Client: An aspartate on a helix of my target, a DUF424 domain-containing protein from Nanoarchaeota, sits among the heavy-chain loops of an antibody Fv.

The target sequence is: MIFLKKIESKDGLILILCDKDLYGKEFSEGEVVISINDFYIGEEVNEVEPSILEEAIMINAIGKEAIDILIKNSILKDDDIGEIRYVKGVPYIFIVKDEV

The starting Fv is: VH: EVQLVESGGGLVKPGGSLKLSCAASGFTYDYDYQSWVRQTPEKRLEWVAMITGREGKIYYPDSVKGRFTISRDNAKNTLYLQMSSLRSEDTAMYYCARRDVLEGQTYWGQGTLVTVSA VL: DIQMTQSPASQSASLGESVTITCLASQTIKFEVAWYQQKPGKSPQLLIYAASNLADGVPSRFSGSGSGTKFSFKISSLQAEDFVSYYCQQLRYPPYTFGGGTKLEIK

Co-folded model of the target and the binder:
């Protein structure tokens, strides 16, 4: 179960995917701090429409379930796996699709 | 709990063949990267084959390309390395390794010894 | 192929000291480096992944840092069991090459 948040910007659709069970938690390691506050609350879903994932110009994903959705929908391909970052074992990634 | 167990090593003459197996248990995802890594008698670690996640891209270094074939059977949770045209420099301890993409961790088996000698 | 130049090849140190091991990549690998410990007769064991992340169950005296082409691995407050071999590995571009290793010996 994840939160899916859709943000319409002047340049296109921005998606935020966050594992629901991370809500209210804070993760820090060195100088990196990720706080899962009310900003990350969105529609509670187990799956995301592939067309929405493909349409988005930016995707911010936090948590194993959120990133699993991106892998299973071929948004993250094998060559993209190296872009995944980790804080205290929690994976996260920020994807920008500005390459027409 | 995760486990990787290699088997199939042994003594073989130059030009011979062996097939190594790696039985996996305790892994959840079908998109983990799976690899064979060898350690020479000089203690150098050499990566020799990999299958990537869901796309299943296969990579070999030039030193084994054309002689080694990696494959996997996800239904049996088993990784294979078919080795042919073996040479004395292929003598090594062969490990299977599995990279958990979501956790970023790499797990190793205990190894199986391959000795190529006349 | 990306070369990983690991230094030093060997290092002597005393219990309680700190040591630093370096790996240089021949081209940028961003943060895609892992560090392994290998005890005699055993398989390599992951200590650090993605340059700075501590693997599960690994003591906090182990740490990693760096990005791009230069990476460091540090052991603080050396324990008797730490006097074994260590390897780095790049994981950005196949073949995923290893450093030549560092053997840590007690003084």
């Amino acid at each position: 179960m994840i939160f899916l948040k859709k943000i319409e910007s002047k340049d296109g659709l921005i998606l935020i995917l966050c594992d629901k069970d991370l809500y209210g938690k804070e993760f820090s390691e060195g100088e990196v701090v990720i706080s899962i506050n009310d900003f990350y609350i969105g529609e509670e879903v187990n799956e995301v429409e592939p067309s929405i994932l493909e349409e988005a110009i930016m995707i911010n994903a936090i948590g194993k379930e959120a990133i699993d959705i991106l892998i299973k929908n071929s948004i993250l391909k094998d060559d993209d796996i190296g872009e995944i970052r980790y804080v205290k074992g929690v994976p996260y990634i920020f994807i920008v699709k500005d390459e027409v | 709990e995760v486990q990787l167990v290699e088997s199939g090593g042994g003594l073989v003459k130059p030009g011979g063949s062996l097939k190594l197996s790696c039985a996996a248990s305790g892994f959840t995802y079908d998109y983990d990267y799976q690899s064979w890594v060898r350690q020479t008698p000089e203690k150098r670690l050499e990566w020799v084959a990999m299958i990537t996640g869901r796309e299943g891209k296969i990579y070999y270094p030039d030193s084994v390309k054309g002689r080694f074939t990696i494959s996997r059977d996800n239904a049996k949770n088993t990784l294979y390395l078919q080795m042919s045209s073996l040479r004395s420099e292929d003598t090594a301890m062969y490990y299977c390794a599995r990279r958990d993409v979501l956790e970023g961790q790499t797990y190793w088996g205990q190894g199986t010894l391959v000795t190529v000698s006349a | 192929d990306i070369q990983m130049t690991q230094s030093p090849a060997s290092q002597s140190a005393s219990l309680g000291e700190s040591v630093t091991i370096t790996c240089l990549a021949s081209q940028t690998i961003k943060f895609e480096v892992a560090w392994y410990q290998q005890k005699p007769g055993k398989s390599p064991q992951l200590l650090i992944y993605a340059a700075s992340n501590l693997a599960d169950g690994v003591p906090s005296r182990f740490s990693g840092s760096g990005s791009g082409t230069k990476f460091s691995f540090k052991i603080s407050s050396l324990q008797a069991e730490d006097f074994v071999s260590y390897y780095c590995q790049q994981l950005r571009y196949p073949p995923y090459t290893f450093g030549g290793g560092t053997k840590l010996e007690i003084k």

Consultant: That is Asp78, numbering sequentially along each chain. Binder residues carry HC or LC, for heavy or light chain; unlabelled residues are the target's. Every structure and effect here is computed, and none is confirmed by experiment. Each mutant is compared with the parent, the best design so far.

Client: HC Gly104, in CDR-H3, only grazes Tyr86 on a target strand. Determine whether predicted binding rises after HC G104Q.

Consultant: No, it falls. The glutamine hydrogen-bonds to Tyr86 and rests against it, but LC Asn53 loses its bond to that residue's backbone, and HC Tyr33 leaves Ile81. The added side chain may displace its neighbours.

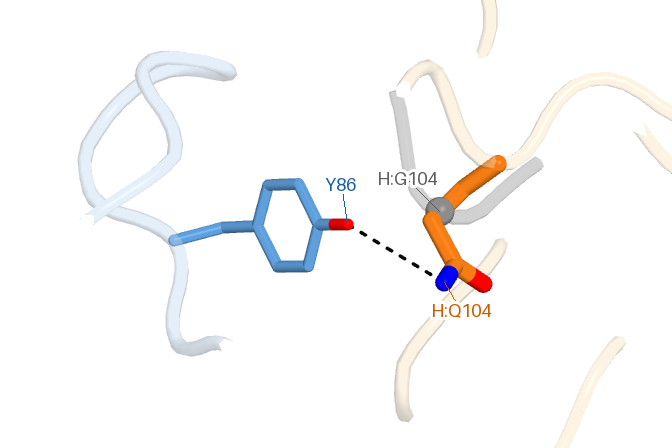
HC G104Q beside Tyr86, with the old residue gray, the new one orange and the target blue. Dashes in these pictures mark polar contacts in a single prediction; only those that persist from model to model count as bonds in the text.

Client: HC Tyr33, in CDR-H1, bonds to the Asp78 backbone and lies against Asp78 and Ile81. Is the mutant combining HC Y33N and HC G104F predicted to bind better?

Consultant: No, predicted far worse, with no reliable placement on the target. Losing one ring and crowding in another could both matter, but their effects can't be separated.

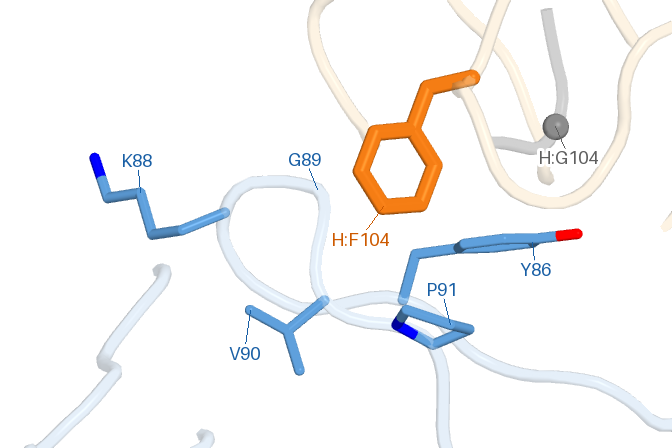
HC G104F laid onto the parent's pose, near Tyr86 and Lys88 through Pro91.

Client: Tell me plainly whether HC G104Y, at that same glycine, is predicted to help or harm binding.

Consultant: It harms. The ring meets Tyr86, yet the LC Asn53 bond again disappears, and LC Lys30 nears the similarly charged Arg85. Glycine's small size probably suits this spot.

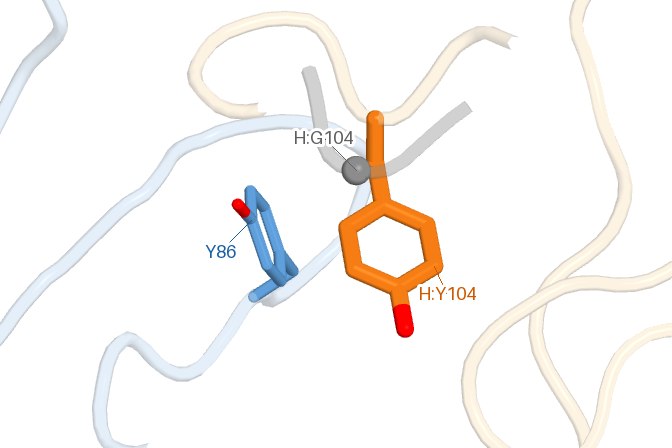
HC G104Y beside Tyr86.

Client: HC Leu102, in CDR-H3, nestles against Lys64 and Ile67 on a helix. Would HC L102F hurt how the binder sticks?

Consultant: Yes, it's predicted to hurt badly, leaving no dependable pose. A broad, rigid ring may not fit where leucine does.

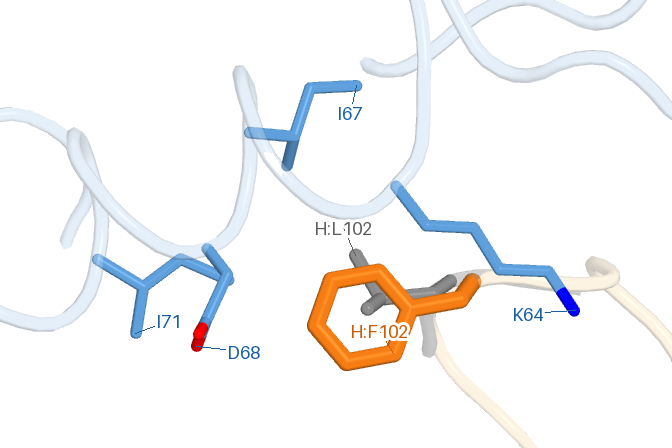
HC L102F with Lys64, Ile67, Asp68 and Ile71.

Client: HC Tyr31, in CDR-H1, bonds to Asp68 and covers Ile71; the backbone of HC Gly53, in CDR-H2, bonds to Asp78. Does predicted binding rise after HC Y31W with HC G53K?

Consultant: No, it falls. Neither new residue keeps a consistent contact, and HC Tyr33 loses Asp78 and Ile81. Extra bulk at either position might unseat these loops.

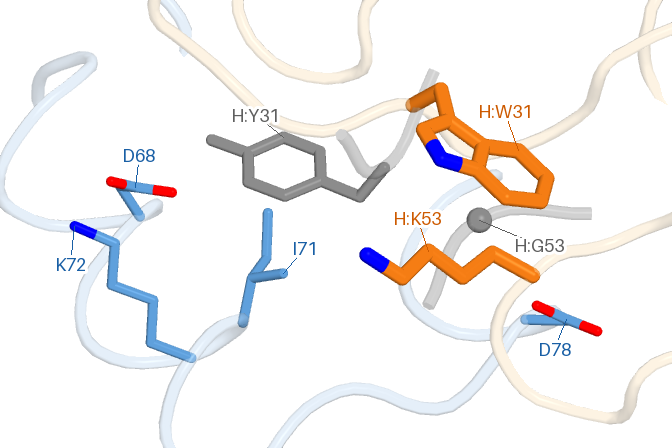
HC Y31W and HC G53K with Asp68, Ile71, Lys72 and Asp78.

Client: HC Thr52, in CDR-H2, touches and hydrogen-bonds to Asp78. Is the HC T52V mutant predicted to be the better binder?

Consultant: No, predicted worse. Valine makes no lasting contact, and the hydrogen bonds from HC Tyr31 and HC Tyr33 go too. Since valine has nearly threonine's shape, the missing hydroxyl is the likely cause.

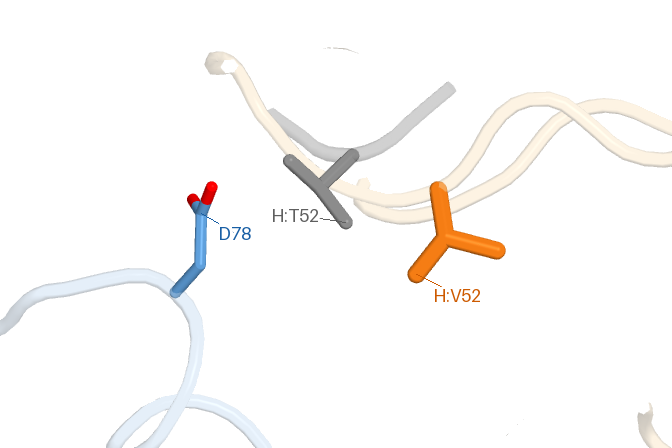
HC T52V beside Asp78.

Client: Nearby, HC Arg54 bonds to Asp78 through its backbone. Should HC R54Y help or harm binding?

Consultant: It's predicted to harm. Tyrosine settles against Ile71 and Lys72, but the backbone bonds to Asp78 from here and from HC Gly53 vanish. The new packing apparently doesn't repay that loss.

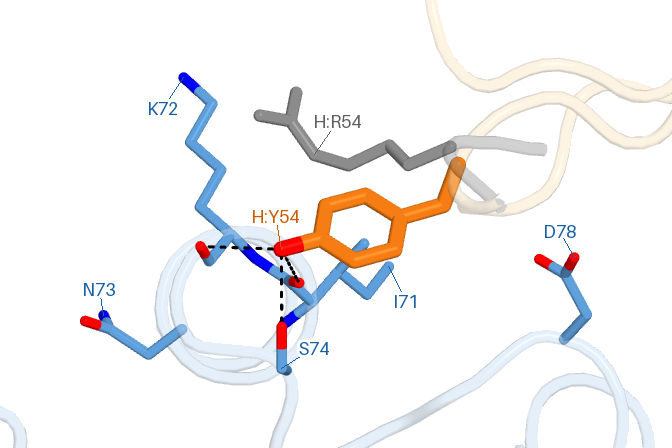
HC R54Y with Ile71, Lys72, Asn73, Ser74 and Asp78.

Client: LC Phe31, in CDR-L1, leans on Glu83 and Arg85. Would LC F31Q hurt binding?

Consultant: No, likely no real effect in the prediction. Glutamine still lies along Arg85, although the Glu83 contact and the LC Asn53 bond go. The ring seems dispensable.

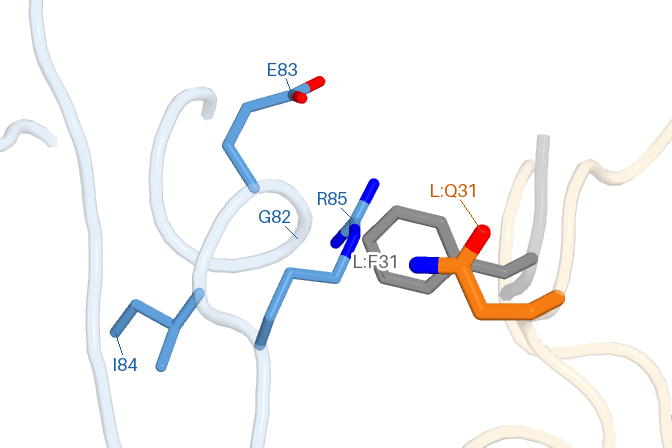
LC F31Q with Gly82, Glu83, Ile84 and Arg85.

Client: Determine whether predicted binding rises when that phenylalanine takes LC F31H instead.

Consultant: No, it stays flat. Histidine rests on Arg85 and hydrogen-bonds to it and to the Ile84 backbone. Those bonds may merely replace bonds to water.

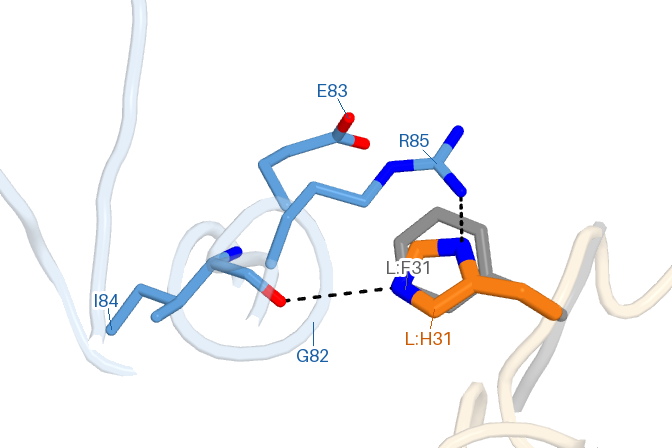
LC F31H with Gly82, Glu83, Ile84 and Arg85.

Client: LC Tyr93, in CDR-L3, has no persistent target contact. Is the LC Y93S mutant predicted to bind better?

Consultant: No, predicted comparable. Serine doesn't engage the target either, which probably explains it, though HC Tyr33 eases off Asp78. The starting design remains the parent.

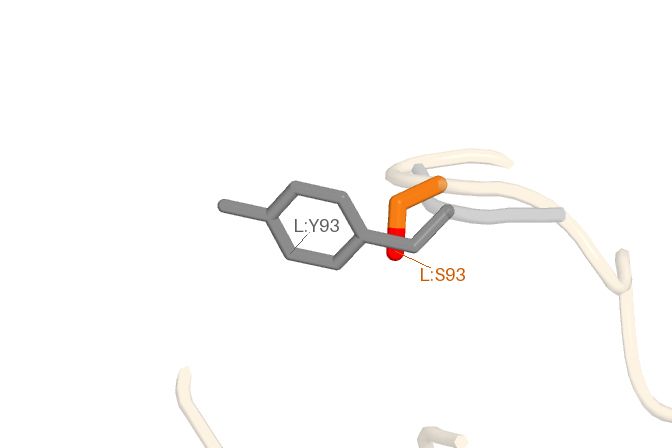
LC Y93S, with no target residue near enough to draw.

Client: HC Tyr33 touches Asp78 and Ile81 and bonds to the Asp78 backbone. Is HC Y33F predicted to help or harm?

Consultant: It helps, and this becomes the parent. Phenylalanine gives up the bond but keeps the packing, while HC Tyr29 reaches Asp68 and HC Arg54 reaches Lys72. A purely nonpolar ring may sit better beside Ile81.

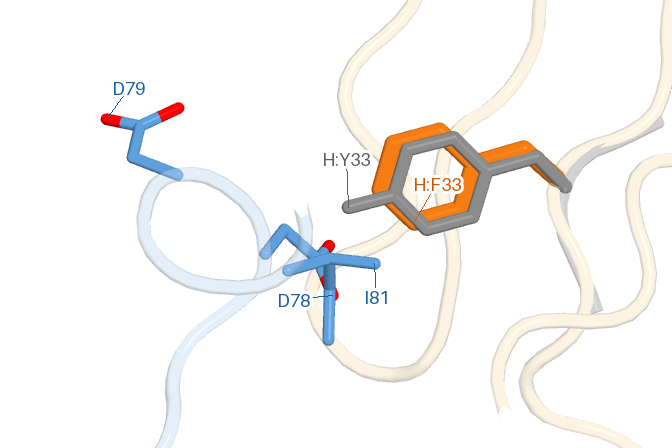
HC Y33F with Asp78, Asp79 and Ile81.

Client: HC Tyr31 still bonds to Asp68 and contacts Ile71. Would HC Y31V hurt binding?

Consultant: Yes, it's predicted to hurt. Valine keeps Ile71 but cannot bond to Asp68. Tyrosine's reach and hydroxyl probably let it serve both.

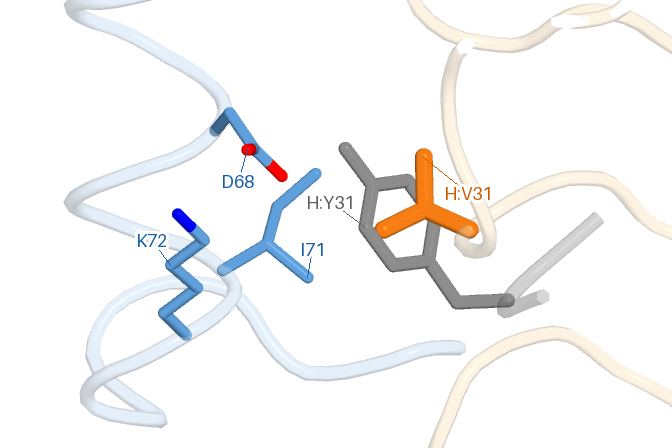
HC Y31V with Asp68, Ile71 and Lys72.

Client: HC Glu103, in CDR-H3, forms a salt bridge with Lys64. Determine whether predicted binding rises after HC E103S.

Consultant: Yes, it rises, so the parent takes this substitution. Serine only brushes Lys64 and Tyr86, so the contacts don't explain the gain. Perhaps the bridge never repaid the cost of pulling glutamate from water.

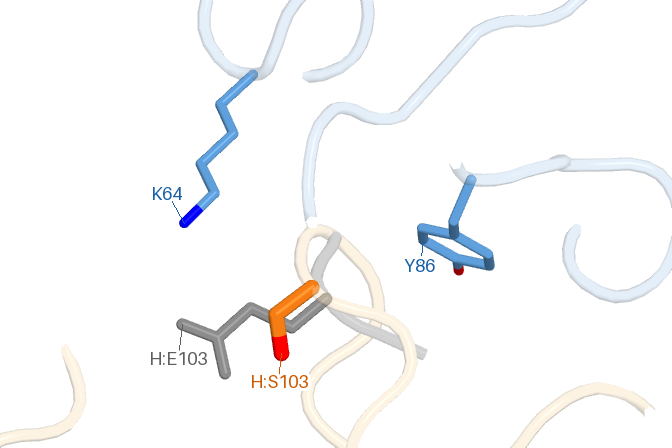
HC E103S with Lys64 and Tyr86.

Client: HC Val101, in the same loop, sits against Ile81, and its backbone bonds to Tyr86. Is the HC V101W mutant predicted to bind better?

Consultant: No, predicted far worse. Tryptophan keeps those contacts and adds Gly82, while LC Asn53 loses a contact it has in this parent with Glu29. The large ring may overfill the space.

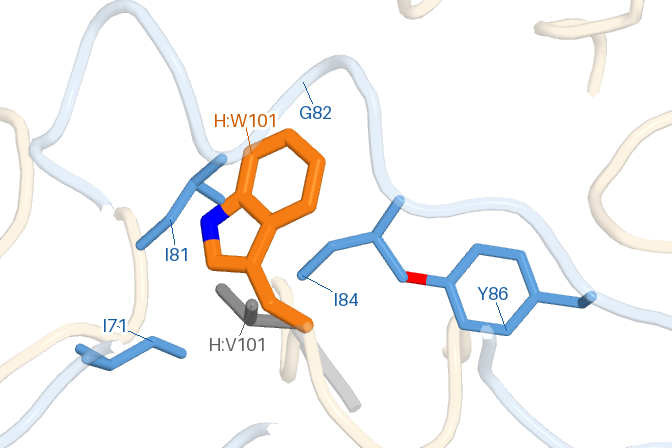
HC V101W with Ile71, Ile81, Gly82, Ile84 and Tyr86.

Client: Take that valine together with LC Glu32, which skims Gly82 from CDR-L1. Are HC V101I and LC E32N predicted to help or harm?

Consultant: They help, and both join the parent. Isoleucine keeps valine's contacts, asparagine bonds to the Gly82 backbone, and framework LC Tyr49 gains a bond to the Gly89 backbone. A snugger fit or less negative charge near Glu83 could be responsible; neither substitution can take sole credit.

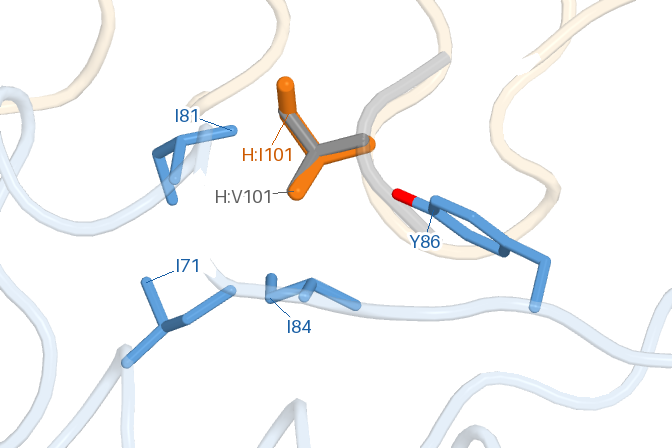
HC V101I with Ile71, Ile81, Ile84 and Tyr86.

Client: HC Tyr31 holds Asp68 and Ile71, while HC Glu55, in CDR-H2, bonds to Asp78 despite their shared charge. Would HC Y31R with HC E55D hurt binding?

Consultant: Yes, it's predicted to hurt. Arginine scarcely reaches Ile71 and Lys72, and misses Asp68. Aspartate keeps its own backbone bond to Asp78 but loses the bond to the Asp78 backbone, and HC Gly53 lets go too. Either substitution could be the cause.

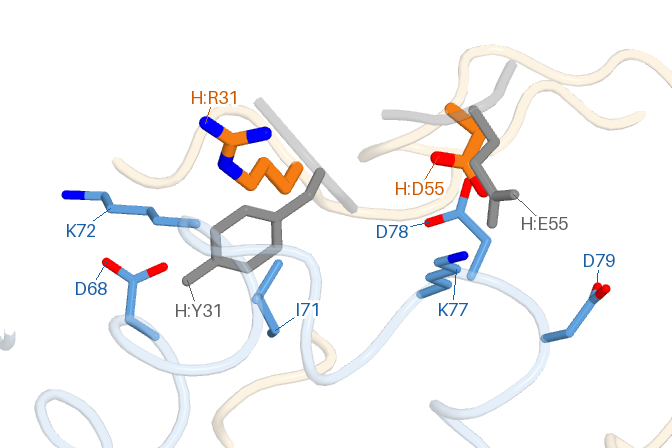
HC Y31R and HC E55D with Asp68, Ile71, Lys72, Lys77, Asp78 and Asp79.

Client: HC Tyr59, in CDR-H2, lightly touches Asp79, and LC Ala50, in CDR-L2, abuts Tyr86. Does predicted binding rise after HC Y59R with LC A50N?

Consultant: No, it stays flat, and the parent stands. Arginine forms no salt bridge with Asp79. Asparagine trades Tyr86 for a bond to the Ile84 backbone, while HC Tyr31 and LC Tyr49 lose their bonds. Gains and losses may cancel.

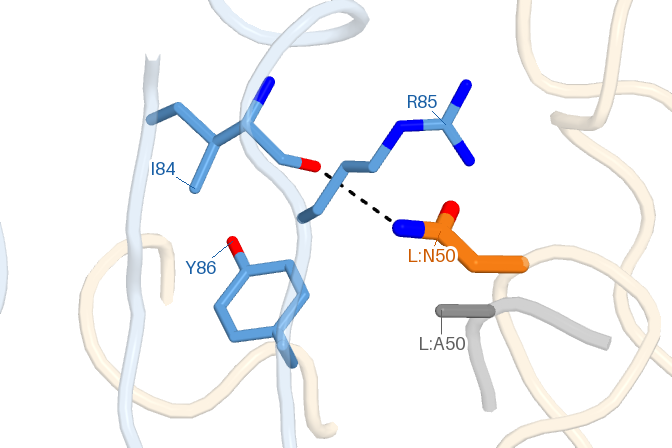
LC A50N with Ile84, Arg85 and Tyr86.

Client: Which design comes out best overall?

Consultant: The one carrying HC Y33F, HC V101I, HC E103S and LC E32N. It is predicted to bind far better than the start, with a confidently modelled interface.

Its sequence is: VH: EVQLVESGGGLVKPGGSLKLSCAASGFTYDYDFQSWVRQTPEKRLEWVAMITGREGKIYYPDSVKGRFTISRDNAKNTLYLQMSSLRSEDTAMYYCARRDILSGQTYWGQGTLVTVSA VL: DIQMTQSPASQSASLGESVTITCLASQTIKFNVAWYQQKPGKSPQLLIYAASNLADGVPSRFSGSGSGTKFSFKISSLQAEDFVSYYCQQLRYPPYTFGGGTKLEIK

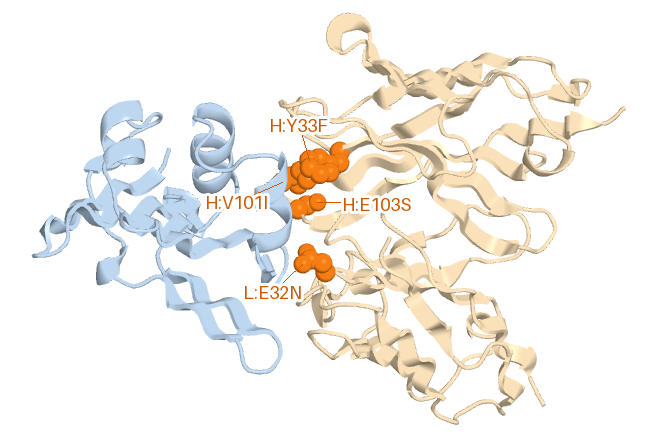
The final complex, with the target pale blue, the binder pale orange and side chains that differ from the start as orange spheres.

Client: So what does this target want from a binder?

Consultant: The predictions favor hydrogen bonds around Asp78, from the HC Thr52 hydroxyl, the HC Gly53 backbone and HC Glu55. Against Ile81 they favor nonpolar side chains: phenylalanine at HC 33 and a modest branched one at HC 101. The helix bearing Ile67, Asp68 and Ile71 suits leucine at HC 102 and tyrosine at HC 31.

Small, neutral serine is preferred at HC 103, and asparagine at LC 32 is favored at least alongside HC Ile101. Salt bridges from HC Lys57 to Asp79, and from LC Lys30 and LC Arg92 to Glu83, persist but are untested. LC 31 and LC 93 look tolerant.

The predictions argue against large rings at HC 54, 101 and 102, and against filling the space beside Tyr86 at HC Gly104, even when doing so adds contacts.